User: The target is the nucleoside diphosphate kinase regulator from Bosea.

Target sequence: MTPLPQIIITHEDLAILSGLIEKAMASGRYTAATRLADELHRAQVVEAARAPRDCLRLNIGGQYLEERSGAVRDIVLVAGRSSAAVGLVSVLSQVGTALLGLSAGQRIGWLDPRGKPRWLRLLRVDGGISGTVPLA

Starting minibinder: MSRKERERRKELKALLRTLLFLKKLLETMLRFMEKFMANPKSSKEEYEEARRMYRRIMELKEETKRIIAETRRKLS

The two are predicted to dock like this:
Amino acid sequence: MTPLPQIIITHEDLAILSGLIEKAMASGRYTAATRLADELHRAQVVEAARAPRDCLRLNIGGQYLEERSGAVRDIVLVAGRSSAAVGLVSVLSQVGTALLGLSAGQRIGWLDPRGKPRWLRLLRVDGGISGTVPLA
Amino acid sequence: MSRKERERRKELKALLRTLLFLKKLLETMLRFMEKFMANPKSSKEEYEEARRMYRRIMELKEETKRIIAETRRKLS
Repeated sequence: MTPLPQIIITHEDLAILSGLIEKAMASGRYTAATRLADELHRAQVVEAARAPRDCLRLNIGGQYLEERSGAVRDIVLVAGRSSAAVGLVSVLSQVGTALLGLSAGQRIGWLDPRGKPRWLRLLRVDGGISGTVPLA
Repeated sequence: MSRKERERRKELKALLRTLLFLKKLLETMLRFMEKFMANPKSSKEEYEEARRMYRRIMELKEETKRIIAETRRKLS
């Protein structure tokens, strides 16, 4: 049995994410909402001042490796919609949900629709001091 | 009561509030799923997927309830 990585979420982000889940449920996006709720259920919830600086959170940028392809991507995890042109990854997307709350060096995996494993590794989390990547 | 013990109780109370918040969210999600399943307008595959998601959300809620009970015992 392979344990899932411990993830960390702030109380502030929990409130925002809960609202997103409810909106997704109301609009019929049940799969995305359930996937994110599953993530929140296993999270350790902390005060923002206690959140590790290497933990990926909403509105924080980072870099991840897609291990199968070797692709490395710079992204910002956001509550809104994804935009490849500016590197925004929605937390409701499968990739965004998977990265949420990971610390640098951690990996997470799932099976793609063809039954093959897909692994992402969080390589770094940008910033450490406030003012990193203001996207709204 | 020592400072360390007071901090631990404070953390347990914060955890309990978080768990109660999550339980309420999961209950809200279940109500949406119940409405969908009671009046489906789509294929058998979509209905079966909805049933799987409902079961998963129920599992999350039951696990949350167990942790709530454990947390309350630690505070008592």

Advisor: All structures here are predicted, and every binding outcome is computed from them rather than measured.

User: For the first trial, would L60->I hurt how this binder sticks to the target?

Advisor: Yes, it's predicted to hurt badly. L60, on the binder's second helix, rests against target D38 and H41, with a backbone hydrogen bond to H41. Isoleucine yields no reliable bound model, perhaps because branching near the backbone fits poorly here.

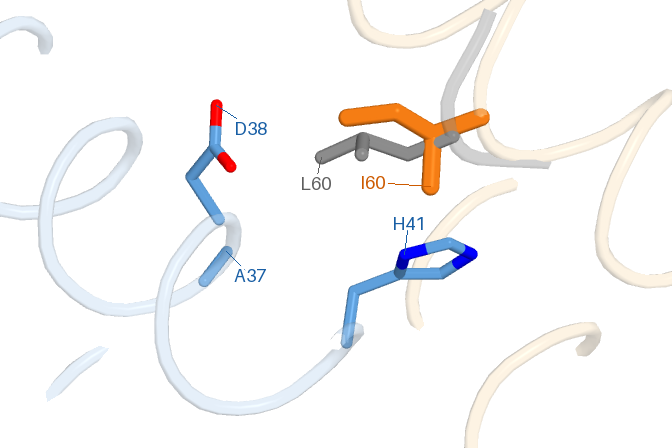
L60->I is overlaid on the earlier pose, with the old side chain gray, the new one orange and target A37, D38 and H41 blue. Here and below, any dashes link polar atoms that lie close in one sampled model; the text goes by what most predictions agree on, which may be fewer bonds.

User: How does L60->D compare in predicted affinity with the parent sequence, the best design so far?

Advisor: It falls far short, and the binder can't be placed with confidence. Aspartate would put a negative charge near target D38, so repulsion plausibly compounds the loss of leucine's packing.

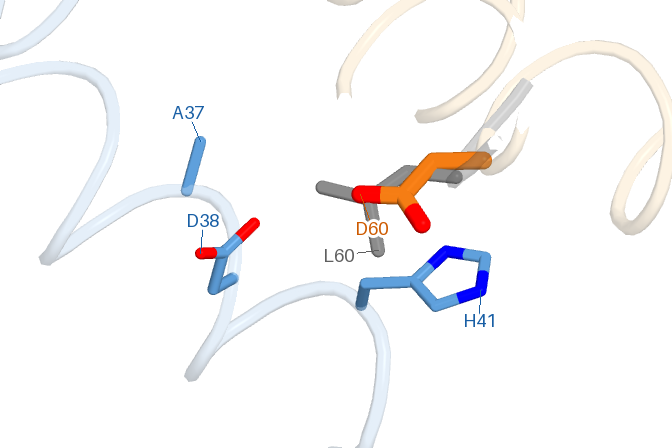
L60->D is shown with target A37, D38 and H41.

User: Judge M29->Q: does modelled binding drop?

Advisor: Yes, it drops sharply. M29, on the binder's first helix, nestles among target I21, M25, A33, T34 and A37. Glutamine gives no dependable complex; its polar amide probably suits this largely hydrophobic patch poorly.

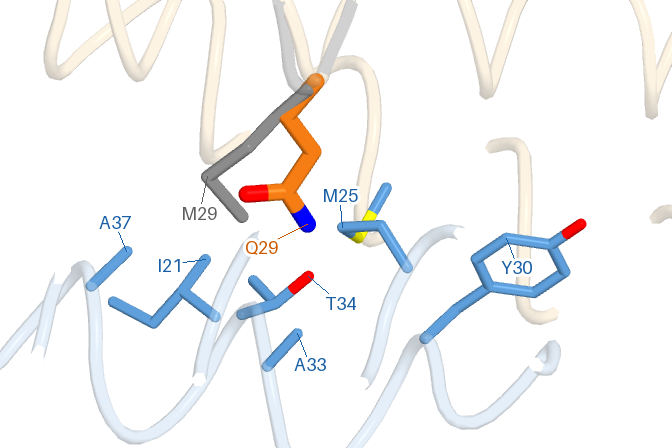
M29->Q is overlaid on the earlier pose beside target I21, M25, A33, T34 and A37.

User: Does L60->K retain less predicted affinity than the parent sequence?

Advisor: Yes, it retains less. Lysine still lies against target H41 but loses the hydrogen bond and the D38 contact, while binder M29 parts from target A33. A potentially complementary charge produces no salt bridge.

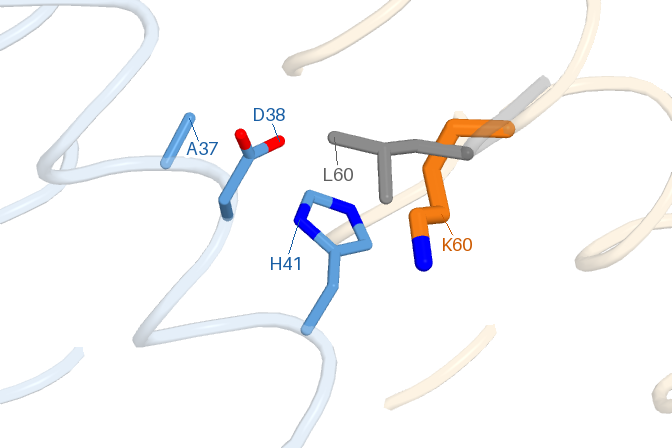
L60->K appears beside target A37, D38 and H41.

User: Would M29->L hurt?

Advisor: Yes, it's predicted to hurt greatly, leaving the binder's placement uncertain. Leucine is hydrophobic too, but shorter and branched, which suggests that the patch between target I21 and A37 needs methionine's reach and flexibility.

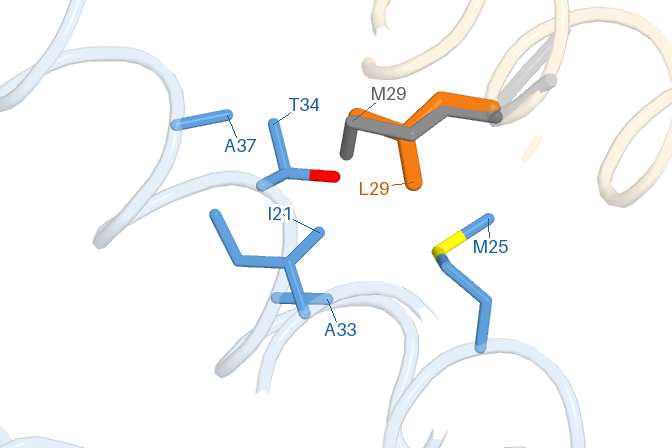
M29->L is overlaid on the earlier pose near target I21, M25, A33, T34 and A37.

User: How does M33->Y compare with the parent sequence?

Advisor: Its predicted affinity falls far short. Binder M33, on the first helix, meets target M25 and Y30. No convincing complex emerges with tyrosine, whose rigid ring may be too bulky there.

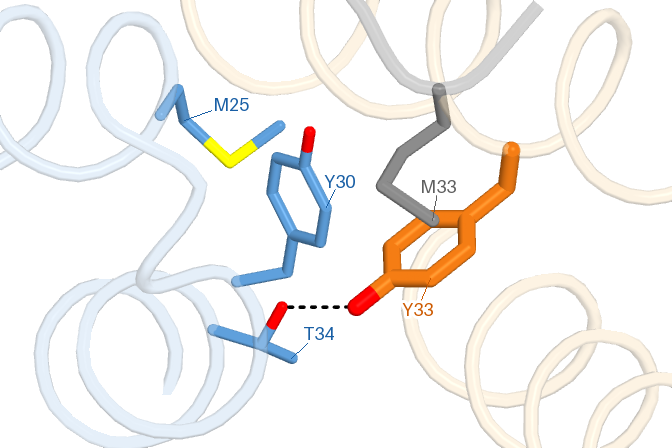
M33->Y is shown with target M25, Y30 and T34.

User: Judge T28->N: does computed binding drop?

Advisor: Yes, it drops. T28, on the binder's first helix, leans on target E22, and asparagine trades that packing for a hydrogen bond. Because water competes for polar groups, the bond may not repay the loss.

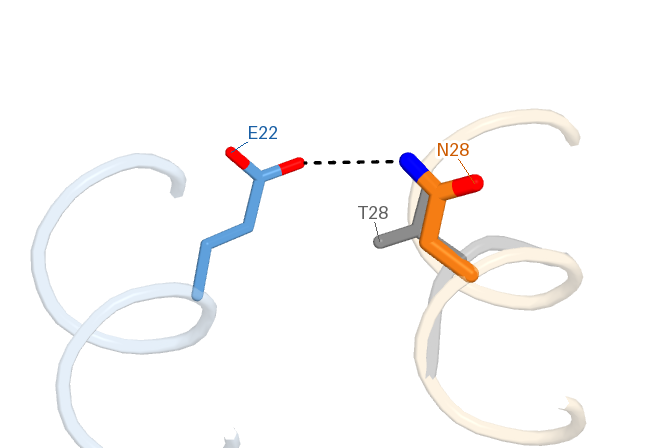
T28->N appears beside target E22.

User: Does L25->F retain less expected affinity?

Advisor: Yes, far less. Binder L25, on the first helix, fits against target S18, I21 and E22. Phenylalanine gives no trustworthy bound arrangement, possibly because its ring crowds that target helix.

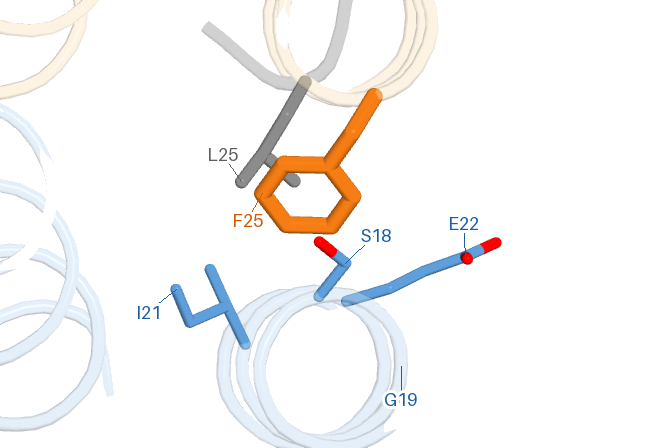
L25->F is shown with target S18, G19, I21 and E22.

User: Would M53->G hurt?

Advisor: No, it's actually predicted to help. M53, on the binder's second helix, contacts target Y30, T31 and T34, whereas glycine only grazes T34. Glycine usually destabilizes helices, but removing bulk may let the surfaces settle together better. This mutation is carried forward in the parent sequence.

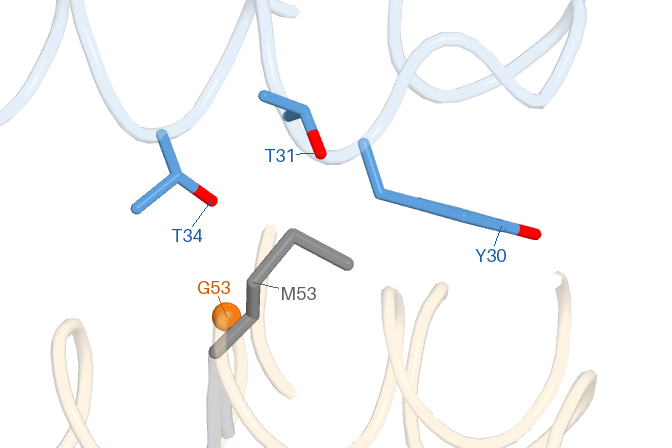
M53->G appears with target Y30, T31 and T34.

User: How does L60->K compare on this new parent sequence?

Advisor: It falls far short in predicted affinity. Leucine still meets target D38 and H41 in the parent, but lysine now leaves no reliable complex. A mutation's cost can apparently depend on its background.

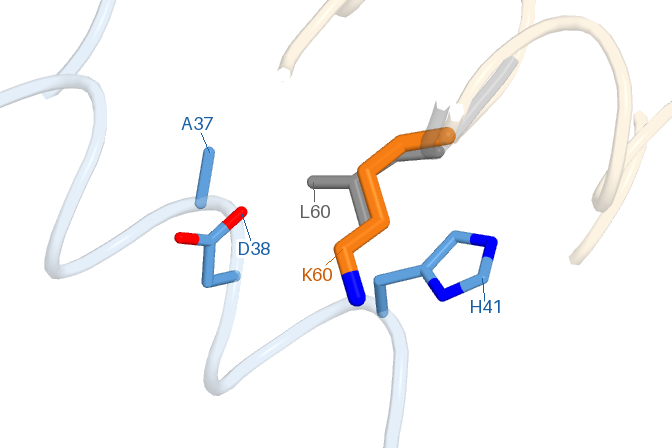
L60->K is drawn with target A37, D38 and H41.

User: Judge A50->G: does predicted binding drop?

Advisor: Yes, it drops. A50, on the binder's second helix, touches target Y30, while glycine makes no lasting contact. Losing the methyl group probably costs both packing and helix stability.

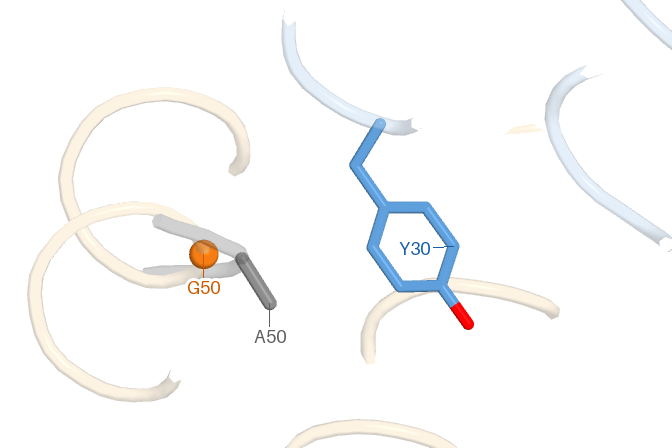
A50->G is shown beside target Y30.

User: Does E63->F retain less modelled affinity?

Advisor: Yes, much less. E63, on the binder's second helix, lies against target H41, but phenylalanine finds no consistent partner. This spot may prefer a flexible polar side chain to a hydrophobic ring.

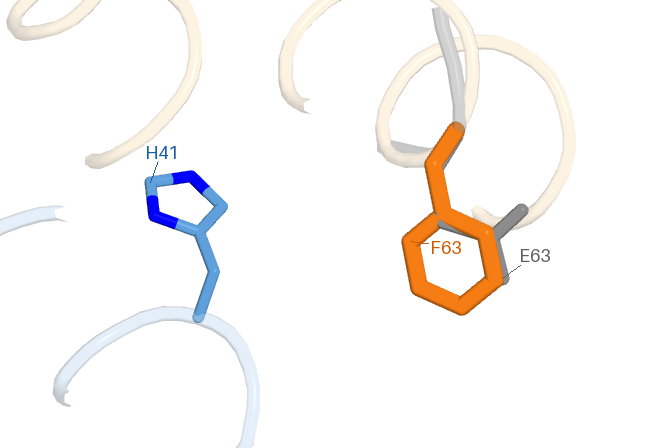
E63->F appears with target H41.

User: Would R56->Y hurt?

Advisor: Yes, it's predicted to hurt severely. R56, on the binder's second helix, rests on target T34 and forms a salt bridge with D38. Tyrosine touches both and hydrogen-bonds to D38, so the missing positive charge is the likely problem.

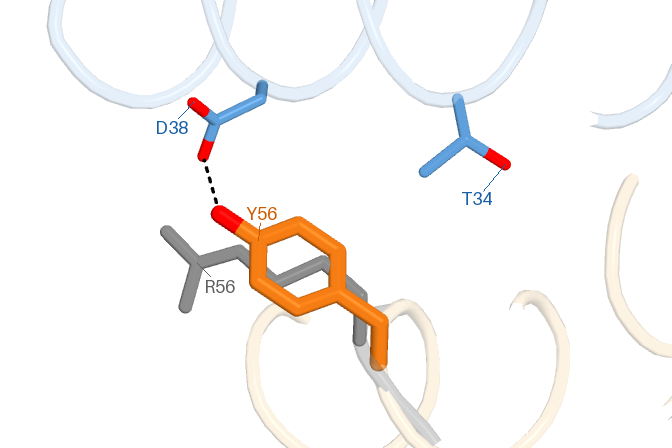
R56->Y is shown with target T34 and D38.

User: How does L60->H compare with the parent sequence?

Advisor: Its computed affinity falls far short. Histidine keeps leucine's contacts with target D38 and H41 and adds a hydrogen bond to D38. However, binder L22 loses target H41 and binder M33 loses target Y30, suggesting that the polar ring disturbs the wider fit.

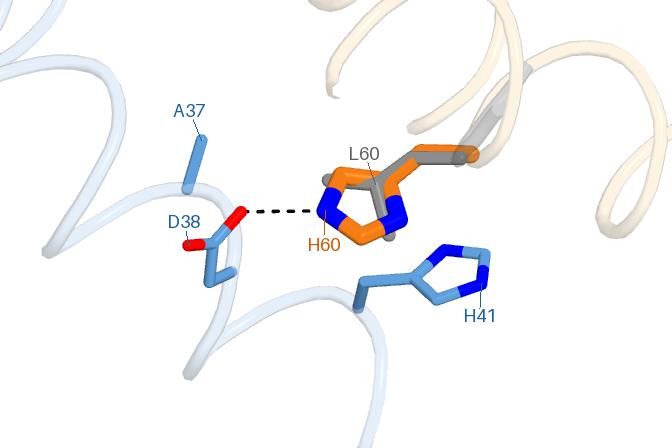
L60->H appears beside target A37, D38 and H41.

User: Judge L26->F: does modelled binding drop?

Advisor: No, it climbs. L26, on the binder's first helix, only brushes target A37, while phenylalanine reaches target H41, plausibly filling spare room with its ring. Binder L22 gives up its H41 contact, and binder E49 gains a hydrogen bond to the backbone of target Y30. The mutation joins M53->G in the parent sequence.

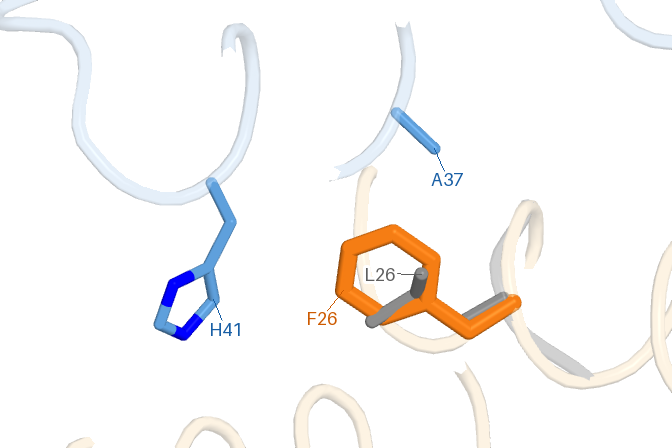
L26->F is shown with target A37 and H41.

User: Does M29->V retain less predicted affinity than this parent sequence?

Advisor: Yes, far less. Methionine spans target I21, M25, A33 and A37; valine, apparently too short, reaches only M25. Binder I57 and L60 pick up target M25 and A37 respectively, but binder L25 loses target I21, binder T28 loses target E22, and binder E49's bond to target Y30 disappears.

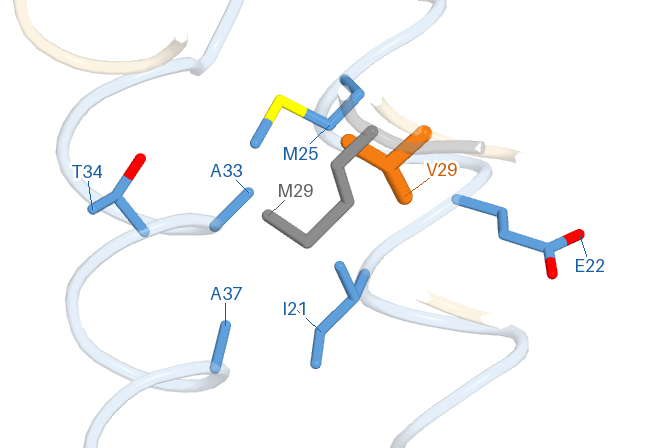
M29->V appears among target I21, M25, A33 and A37.

User: Would M29->L hurt in this background?

Advisor: Yes, it's predicted to hurt badly. Leucine keeps target I21 and M25 and adds E22, but misses A33 and A37. Binder L25 also loses target I21, and binder E49 its bond to target Y30. Reaching across the whole patch seems to matter.

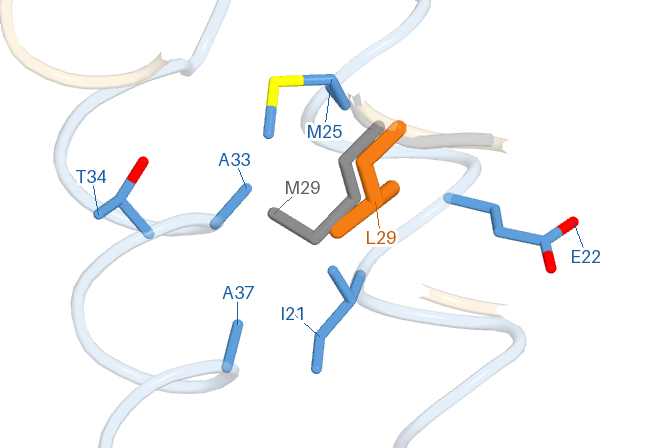
M29->L is shown with target I21, E22, M25, A33 and A37.

User: How does I67->K compare with the parent sequence?

Advisor: It matches closely in predicted affinity. I67, on the binder's second helix, has no persistent target contact. Lysine skims target H41, while binder T64 loses its hydrogen bond to that residue. The position seems peripheral, and the mutation isn't kept.

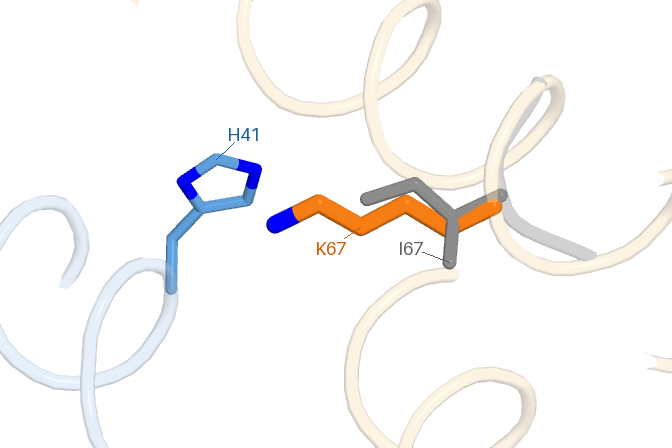
I67->K appears beside target H41.

User: Which design comes out best overall?

Advisor: The one carrying M53->G and L26->F. It is predicted to bind far better than the start, with a confidently modelled interface.

Its sequence: MSRKERERRKELKALLRTLLFLKKLFETMLRFMEKFMANPKSSKEEYEEARRGYRRIMELKEETKRIIAETRRKLS

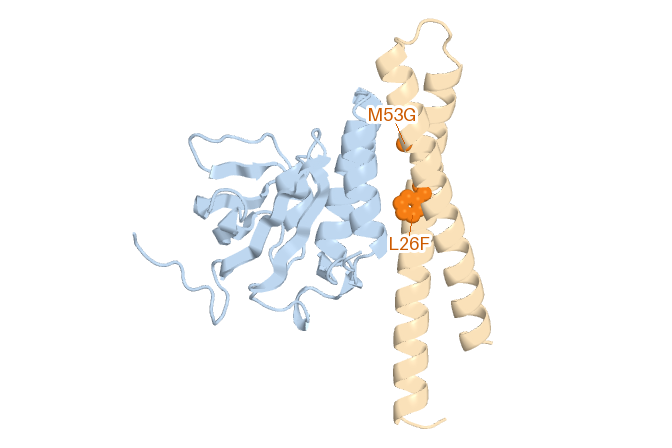
The whole complex shows the target in pale blue, the binder in pale orange and the M53->G and L26->F sites as orange spheres.

User: What does this target want from a binder?

Advisor: The predictions favor a closely fitted hydrophobic face on the binder's first helix. Long, flexible M29 spans target I21, M25, A33 and A37, and polar or shorter branched replacements fare much worse. Around it, the binder does better with L25 and M33 than with the aromatic rings tried, and with threonine than asparagine at 28. A ring is favored at 26, where it reaches target H41. Binder F21, F32 and F36 extend this face, though no trial tests them.

On the second helix, the predictions favor positively charged R56 opposite target D38, leucine at 60 against target D38 and H41, and E63 beside target H41. Near target Y30 and T34, they favor small side chains: glycine over methionine at binder position 53, but alanine over glycine at 50. They argue against charged, polar or beta-branched residues at 60, phenylalanine at 63, and trading snug packing or a salt bridge for a hydrogen bond.